Client: How does the starting design sit on its target?

The target, an unannotated bacterial protein: MDPIPGDCGDEYRKPPYLTASGDTSHHYEELPAVYEVTTRGNRSYIDSGTSWETLAGYSRAFRIGDRILVSGTTATHGDLLVGADDPIAQTQFVIDKIEASIESLGGKLSDVVRSRIYCNDLKYWEPIARVHGERFADIRPANTMVKAKLIGDGYMVEIEVEAVIS

The starting minibinder: MESPRERYERALRRFEEAAERARGATKEGREEEKENLRDAYRALWFAYYELAISGLLTEEDKRRIREAYESLFEALDILAALRR

In silico complex, binder last:
Amino acid sequence: MDPIPGDCGDEYRKPPYLTASGDTSHHYEELPAVYEVTTRGNRSYIDSGTSWETLAGYSRAFRIGDRILVSGTTATHGDLLVGADDPIAQTQFVIDKIEASIESLGGKLSDVVRSRIYCNDLKYWEPIARVHGERFADIRPANTMVKAKLIGDGYMVEIEVEAVIS
Amino acid sequence: MESPRERYERALRRFEEAAERARGATKEGREEEKENLRDAYRALWFAYYELAISGLLTEEDKRRIREAYESLFEALDILAALRR
């Protein structure tokens, strides 16, 4: 029911992206997904500041050379769930978080070559697939969509992607 | 400075105008109206997220975003038909 708690620091302050103009030309740069990039050689990664990343030893997204891998992403923002009981809203937000992660590492959503969708309940498959379809209409990555029990209350969709910068 | 509510209402009006333009698009204007529609739809979702994160989202807002979702696909179908 309640969202999994995230980094509590974010919900006490207006994220920078929410204080700027609401024009579409700004949405990628104004998301609170401005991530600090760590680089070691030809490897770069970002963290979103959640305790899960430290606990389980993973990054929000990872780049090696021209490849970017984005970890399974849910509609979590801090300790909030964006789009409770709304698979369309959750999928929209998930893809926007994925896009921001890719952009932080120097890629674009159009670089995505592989997407995997984990759907909590198959009755929501069509609205989730249609959002994915709209967002990737001209990109057409290889895709998998399967039913999976997601970790956390209220998550209806989780998506991971791989991008190749070209 | 606009409030989150005002930004949402402005984004919704912009989307509705873009959808109307898309429904009346010519074959020559199809790509431009498609891009305008997509941009307006993205702006609407960002404004919607802001309401949600700010604790201001209402049941009416949820209904209106669902109507926008349906309107988007209707407009995209019309634009796709112009290609044929």

Consultant: It binds through its second and third helices in the model. The binder's Trp45 lies against target Ile88, Ala89 and Gln92, Tyr49 against Val82, Gln92, Phe93 and Asp96, and Phe73 against Arg130 and Glu134. Binder arginines 38, 42 and 66 pair with target acids. All structures and effects here come from comparing computed predictions, with nothing measured.

Client: Does F73M tighten or loosen binding?

Consultant: It loosens it sharply, by prediction. The binder's Phe73 rests on target Arg130 and Glu134, but with methionine no reliable pose emerges. A flexible chain may be a poor substitute for a flat ring.

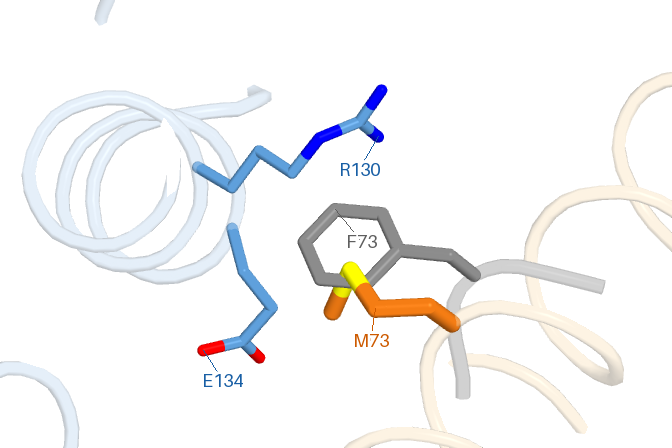
F73M near target Arg130 and Glu134, with the old side chain gray, the new one orange and target residues blue. In every panel, a dashed line is a polar contact in that particular model; a bond that most other predictions lack is treated as absent in the text.

Client: Does F73Y bind more tightly than the parent sequence?

Consultant: No, far less tightly in the model, again without a trustworthy pose. The ring survives, so its added hydroxyl may fit poorly beside target Arg130 and Glu134.

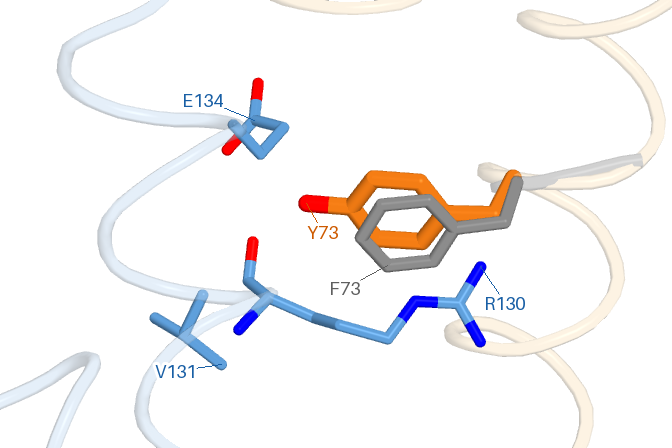
F73Y laid onto the earlier pose, near target Arg130, Val131 and Glu134.

Client: Determine whether binding rises after S54E.

Consultant: Yes, predicted binding rises, and this becomes the parent sequence. Neither side chain steadily touches the target. A hydrogen bond to target Gln92 passes from binder Arg42 to Tyr41, but that doesn't clearly explain the gain.

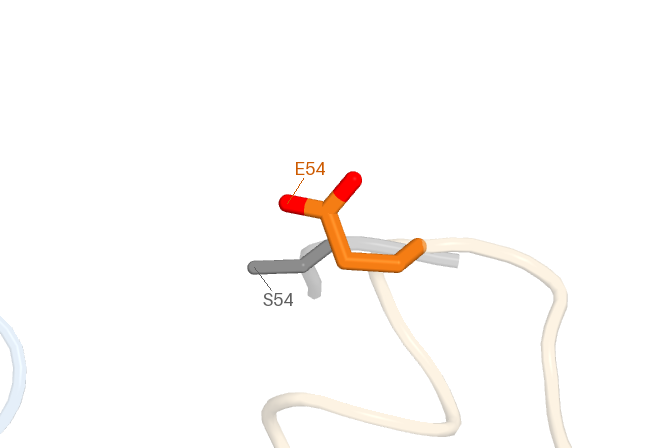
S54E, with no target residue close enough to draw.

Client: How does binding shift, if at all, with Y49F?

Consultant: It shifts far downward in the prediction, leaving no dependable pose. Binder Tyr49 hydrogen-bonds to target Asp96 and the backbone of Gln92 and Phe93. Phenylalanine lacks only the hydroxyl, suggesting that this group anchors the interface.

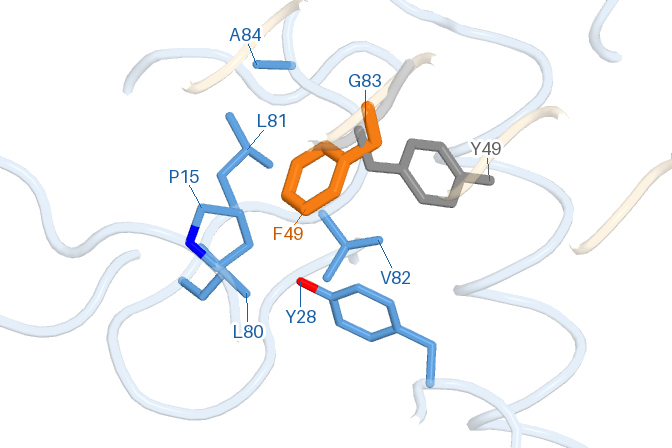
Y49F near target Tyr28, Leu80 and Val82.

Client: Is binding tightened or loosened by K34R/F46R/Y48F?

Consultant: Greatly loosened, the model suggests. Binder Arg34 gains a salt bridge to target Asp138, position 46 trades packing on target Leu18 for a backbone hydrogen bond to Leu31, and position 48 remains marginal. The binder shifts, losing its Tyr41 and Leu72 contacts. No single mutation can be blamed.

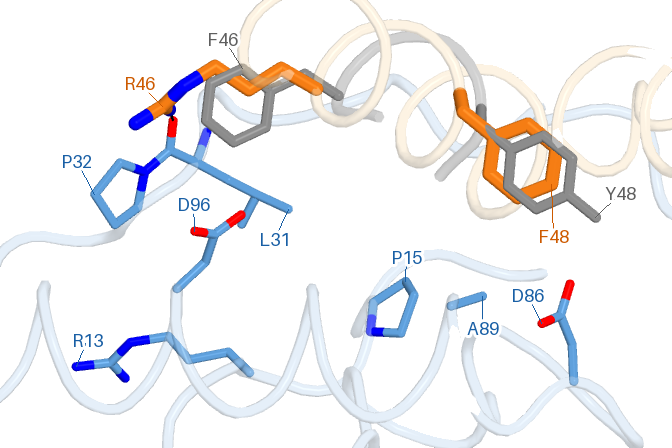
F46R and Y48F near target Leu31, Asp86 and Ala89.

Client: Does Y69W/L72E/F73Y bind more tightly than the parent sequence?

Consultant: No, it is predicted to bind much less tightly. Binder Trp69 extends from target Ile88 to Arg130 and Val131, but Glu72 puts negative charge beside target Glu134, and Tyr73 only grazes Arg130. As the pose moves, binder Lys34 pairs with target Asp138 while Arg38 loses its salt bridges. Repulsion and the altered ring may both contribute.

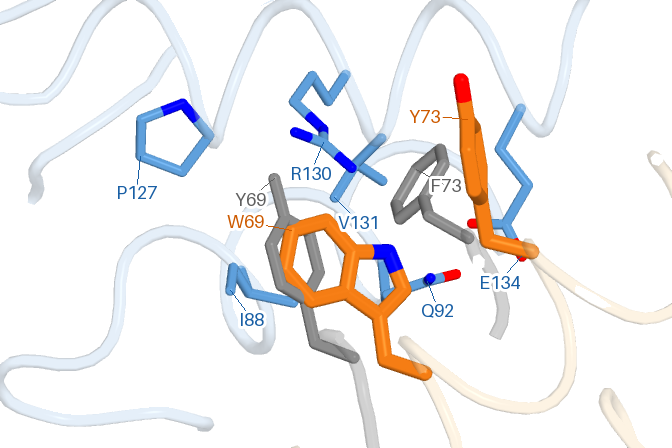
Y69W and F73Y near target Ile88, Arg130, Val131 and Glu134.

Client: Does binding rise after R14L/A43S/L72D?

Consultant: No, computed binding falls steeply, despite new packing by binder Tyr41 and Tyr69 in a shifted pose. Positions 14 and 43 have no steady contact before or after. Binder Asp72 replaces leucine's packing on target Glu134 with like charge, a plausible cause, though not isolated.

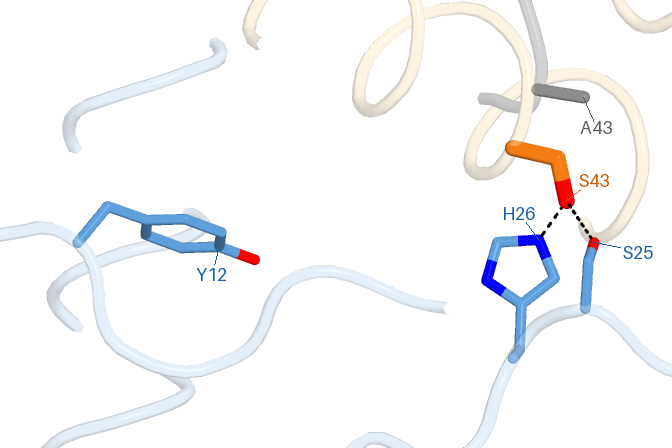
A43S near target Tyr12, Ser25 and His26.

Client: Could you tell me how binding shifts with W45H?

Consultant: Strongly downward, by prediction, with no convincing pose. The binder's tryptophan covers target Ile88, Ala89 and Gln92. Histidine is probably too small and polar for that largely greasy patch.

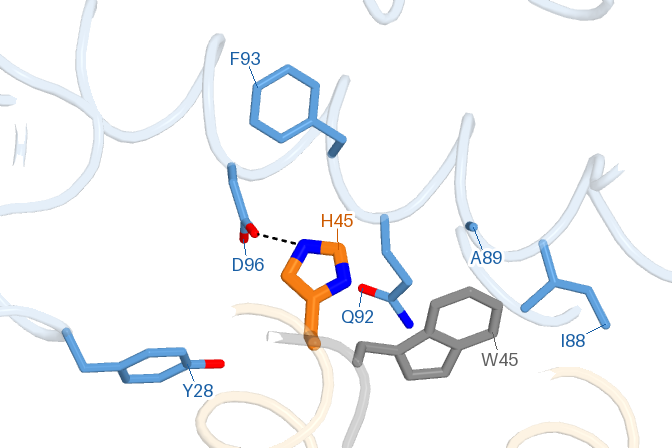
W45H near target Ile88, Ala89 and Gln92.

Client: With D77E, is binding tightened or loosened?

Consultant: Tightened, in the model, so the mutation joins the parent sequence. Neither acid holds a target contact, leaving the gain unexplained, although glutamate generally suits helices better than aspartate.

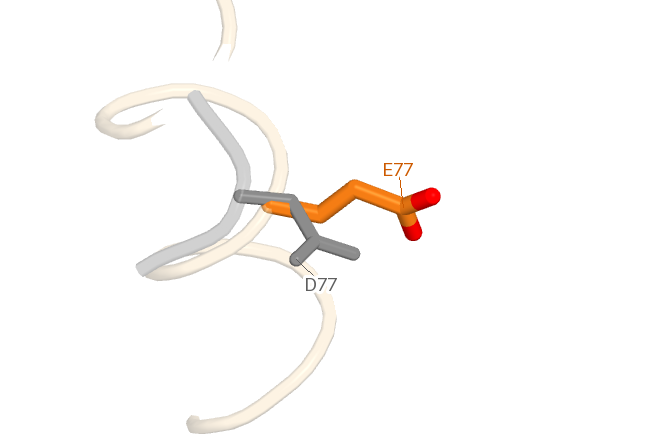
D77E, with no target residue within drawing range.

Client: Does F73L bind more tightly than this parent sequence?

Consultant: No, predicted binding is far weaker and the pose uncertain. With methionine, tyrosine and leucine all faring poorly, target Arg130 and Glu134 seem to favor a flat, wholly nonpolar ring against their side-chain stems.

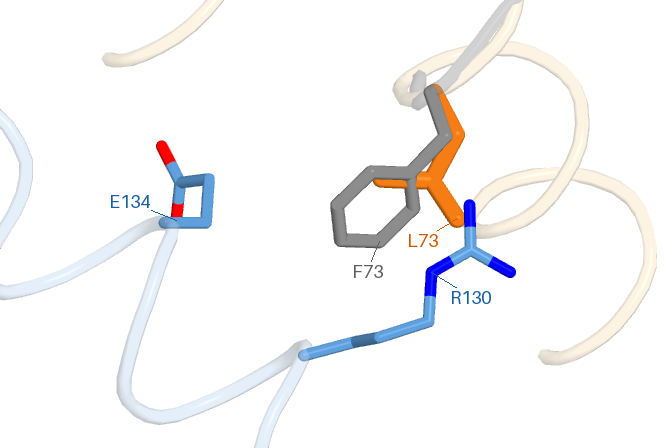
F73L laid onto the earlier pose, beside target Arg130 and Glu134.

Client: Determine whether binding rises after L72F.

Consultant: No, it stays about flat in the prediction, and the parent sequence stands. Either side chain leans on target Glu134. The pose adjusts, with binder Phe46 leaving target Lys14 for Leu31 and Pro32. The extra bulk seems tolerated but unrewarded.

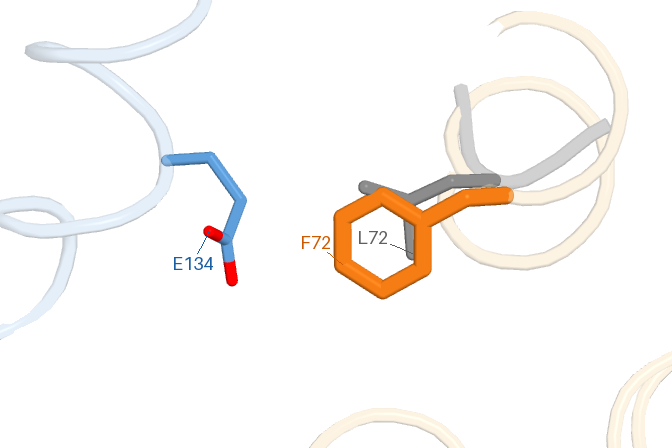
L72F beside target Glu134.

Client: How does binding shift with E50Q/F73Y/L76H?

Consultant: Far downward, in the model, and no pose is reliable. Binder Glu50 and Leu76 only brush target Tyr17 and Glu134, respectively. F73Y is damaging alone and could account for this, so we learn little about its companions.

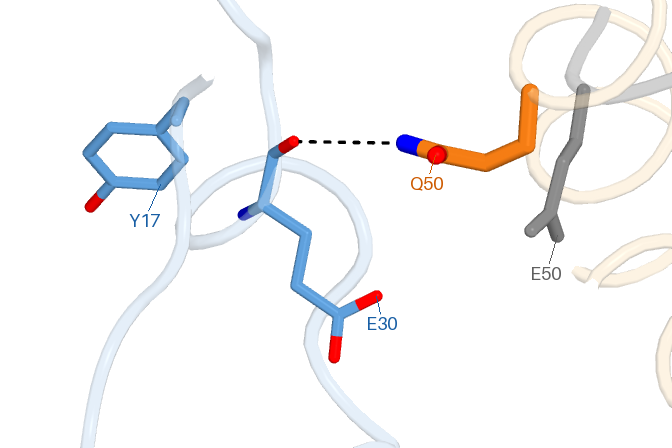
E50Q near target Tyr17 and Glu30.

Client: Does F15Y tighten or loosen binding?

Consultant: Seemingly neither, by prediction, so it isn't kept. Neither ring makes steady target contact. The pose moves and binder Phe46 leaves target Pro15, at no evident cost.

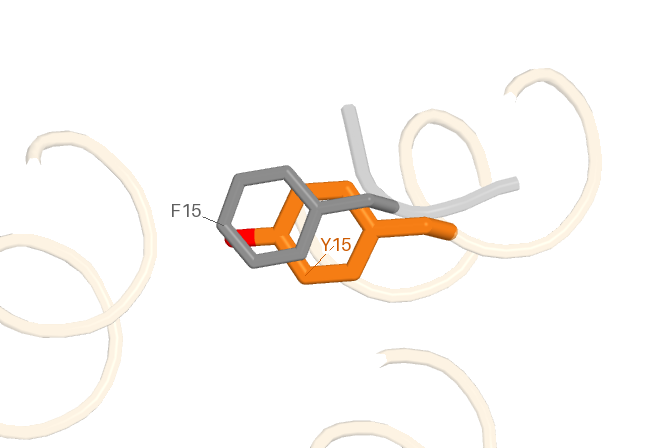
F15Y, with no target residue near enough to show.

Client: Does K34R/A52I/I53F bind more tightly than the parent sequence?

Consultant: Yes, more tightly in the prediction, and these mutations carry forward. Binder position 34 goes from grazing target Asp138 to a salt bridge, and Ile52 packs against target Val82, which alanine hardly reaches. Position 53 exchanges target Tyr17, Leu80 and Val82 for Tyr12 and Phe93, keeping His77. The pose shifts, and binder Tyr49 regains Val82. Fuller nonpolar and aromatic packing may help, but credit belongs to the set.

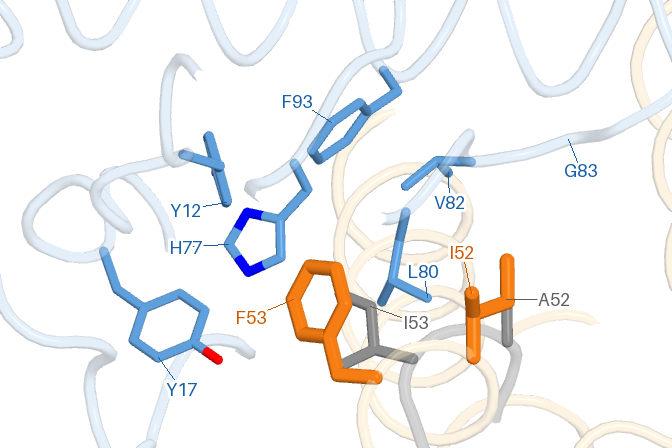
I53F and A52I near target Tyr12, His77, Val82 and Phe93.

Client: Does binding rise after E2G/R7M/R42Y?

Consultant: No, modelled binding falls. Binder position 2 makes no steady contact, and position 7 loses a faint touch on target Tyr28. Binder Tyr42 avoids arginine's like charge near target Arg135 and packs there still, but the salt bridge to Glu134 becomes a hydrogen bond with packing. Losing that charge pair may matter, though it isn't tested alone.

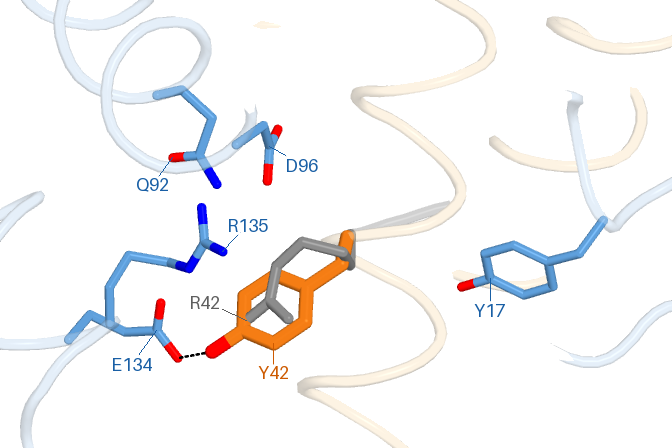
R42Y near target Asp96, Glu134 and Arg135.

Client: Can you tell me how binding shifts with F46E/Y49E/L76F?

Consultant: Predicted binding drops heavily, with no credible pose. Binder Phe46 packs against target Tyr12, Pro15 and Asp96, and Tyr49 also meets Asp96. Glutamates would remove those rings and crowd an acid with negative charge. Binder Leu76 is peripheral, and its mutation's share is unknown.

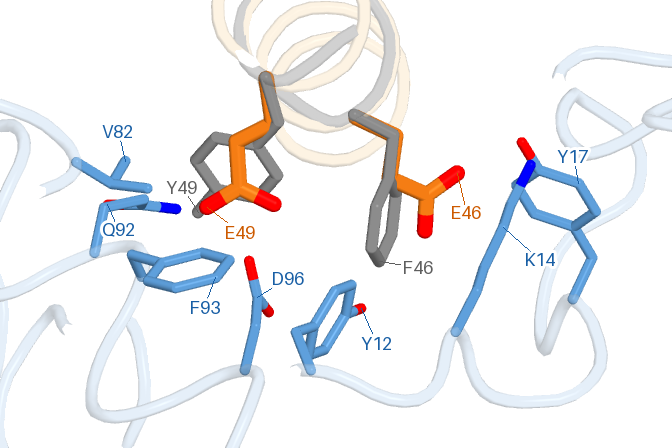
Y49E and F46E laid onto the earlier pose, near target Tyr12, Phe93 and Asp96.

Client: Is binding tightened or loosened with Y48R/Y49R/F53A?

Consultant: Much loosened, by prediction, without a dependable pose. Binder Tyr48 only skims target Asp86. Arginine at 49 could pair with target Asp96 but presumably cannot reproduce tyrosine's fit, while alanine at 53 removes the ring meeting target Tyr12, His77 and Phe93. Their effects can't be separated.

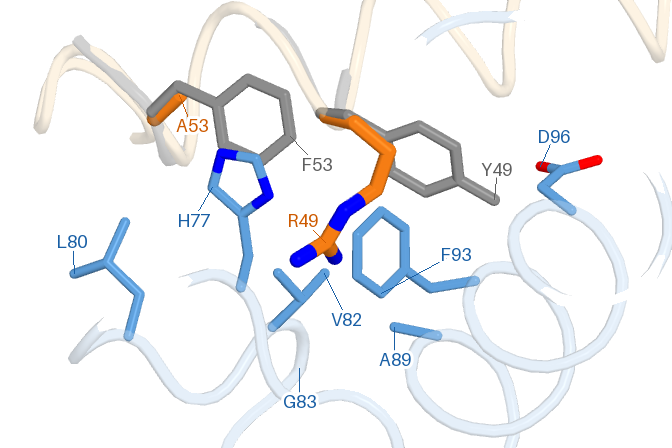
Y49R and F53A laid onto the earlier pose, near target His77, Phe93 and Asp96.

Client: Which design is best overall?

Consultant: The one carrying K34R/A52I/I53F/S54E/D77E. Its modelled interface is confident, and its predicted binding is far better than the start's.

Its sequence: MESPRERYERALRRFEEAAERARGATKEGREEERENLRDAYRALWFAYYELIFEGLLTEEDKRRIREAYESLFEALEILAALRR

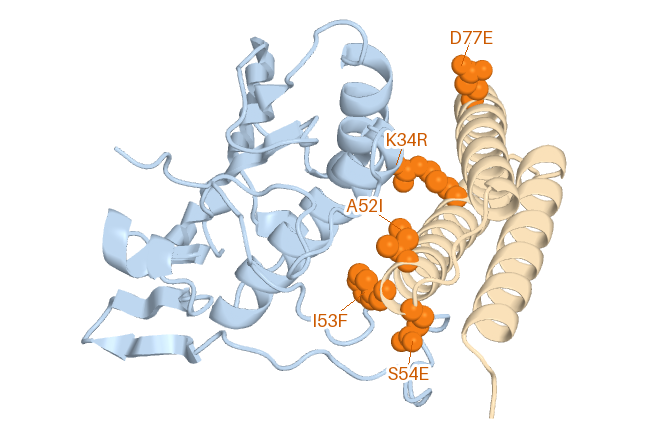
The final complex, with the target pale blue, the binder pale orange and side chains that differ from the start as orange spheres.

Client: What does this target want from a binder?

Consultant: The predictions favor specific aromatics on the binder: tryptophan at 45 over target Ile88 and Ala89, tyrosine at 49 with its hydroxyl bonding around target Gln92, Phe93 and Asp96, and phenylalanine at 73 against target Arg130 and Glu134. Each suffers badly from even a single conservative replacement.

With less direct evidence, they favor binder Phe46, Ile52 and Phe53 against the target's nonpolar and aromatic residues, arginines at 34, 38 and 42 facing target Glu134 and Asp138, and binder Arg66 and Tyr69 by target Asp86 and Ile88. Glutamates at binder positions 54 and 77 help without direct contact. Position 72 accepts leucine or phenylalanine. The predictions argue against shrinking the key rings or placing acids beside target Asp96 and Glu134, though those acids appear only alongside other mutations.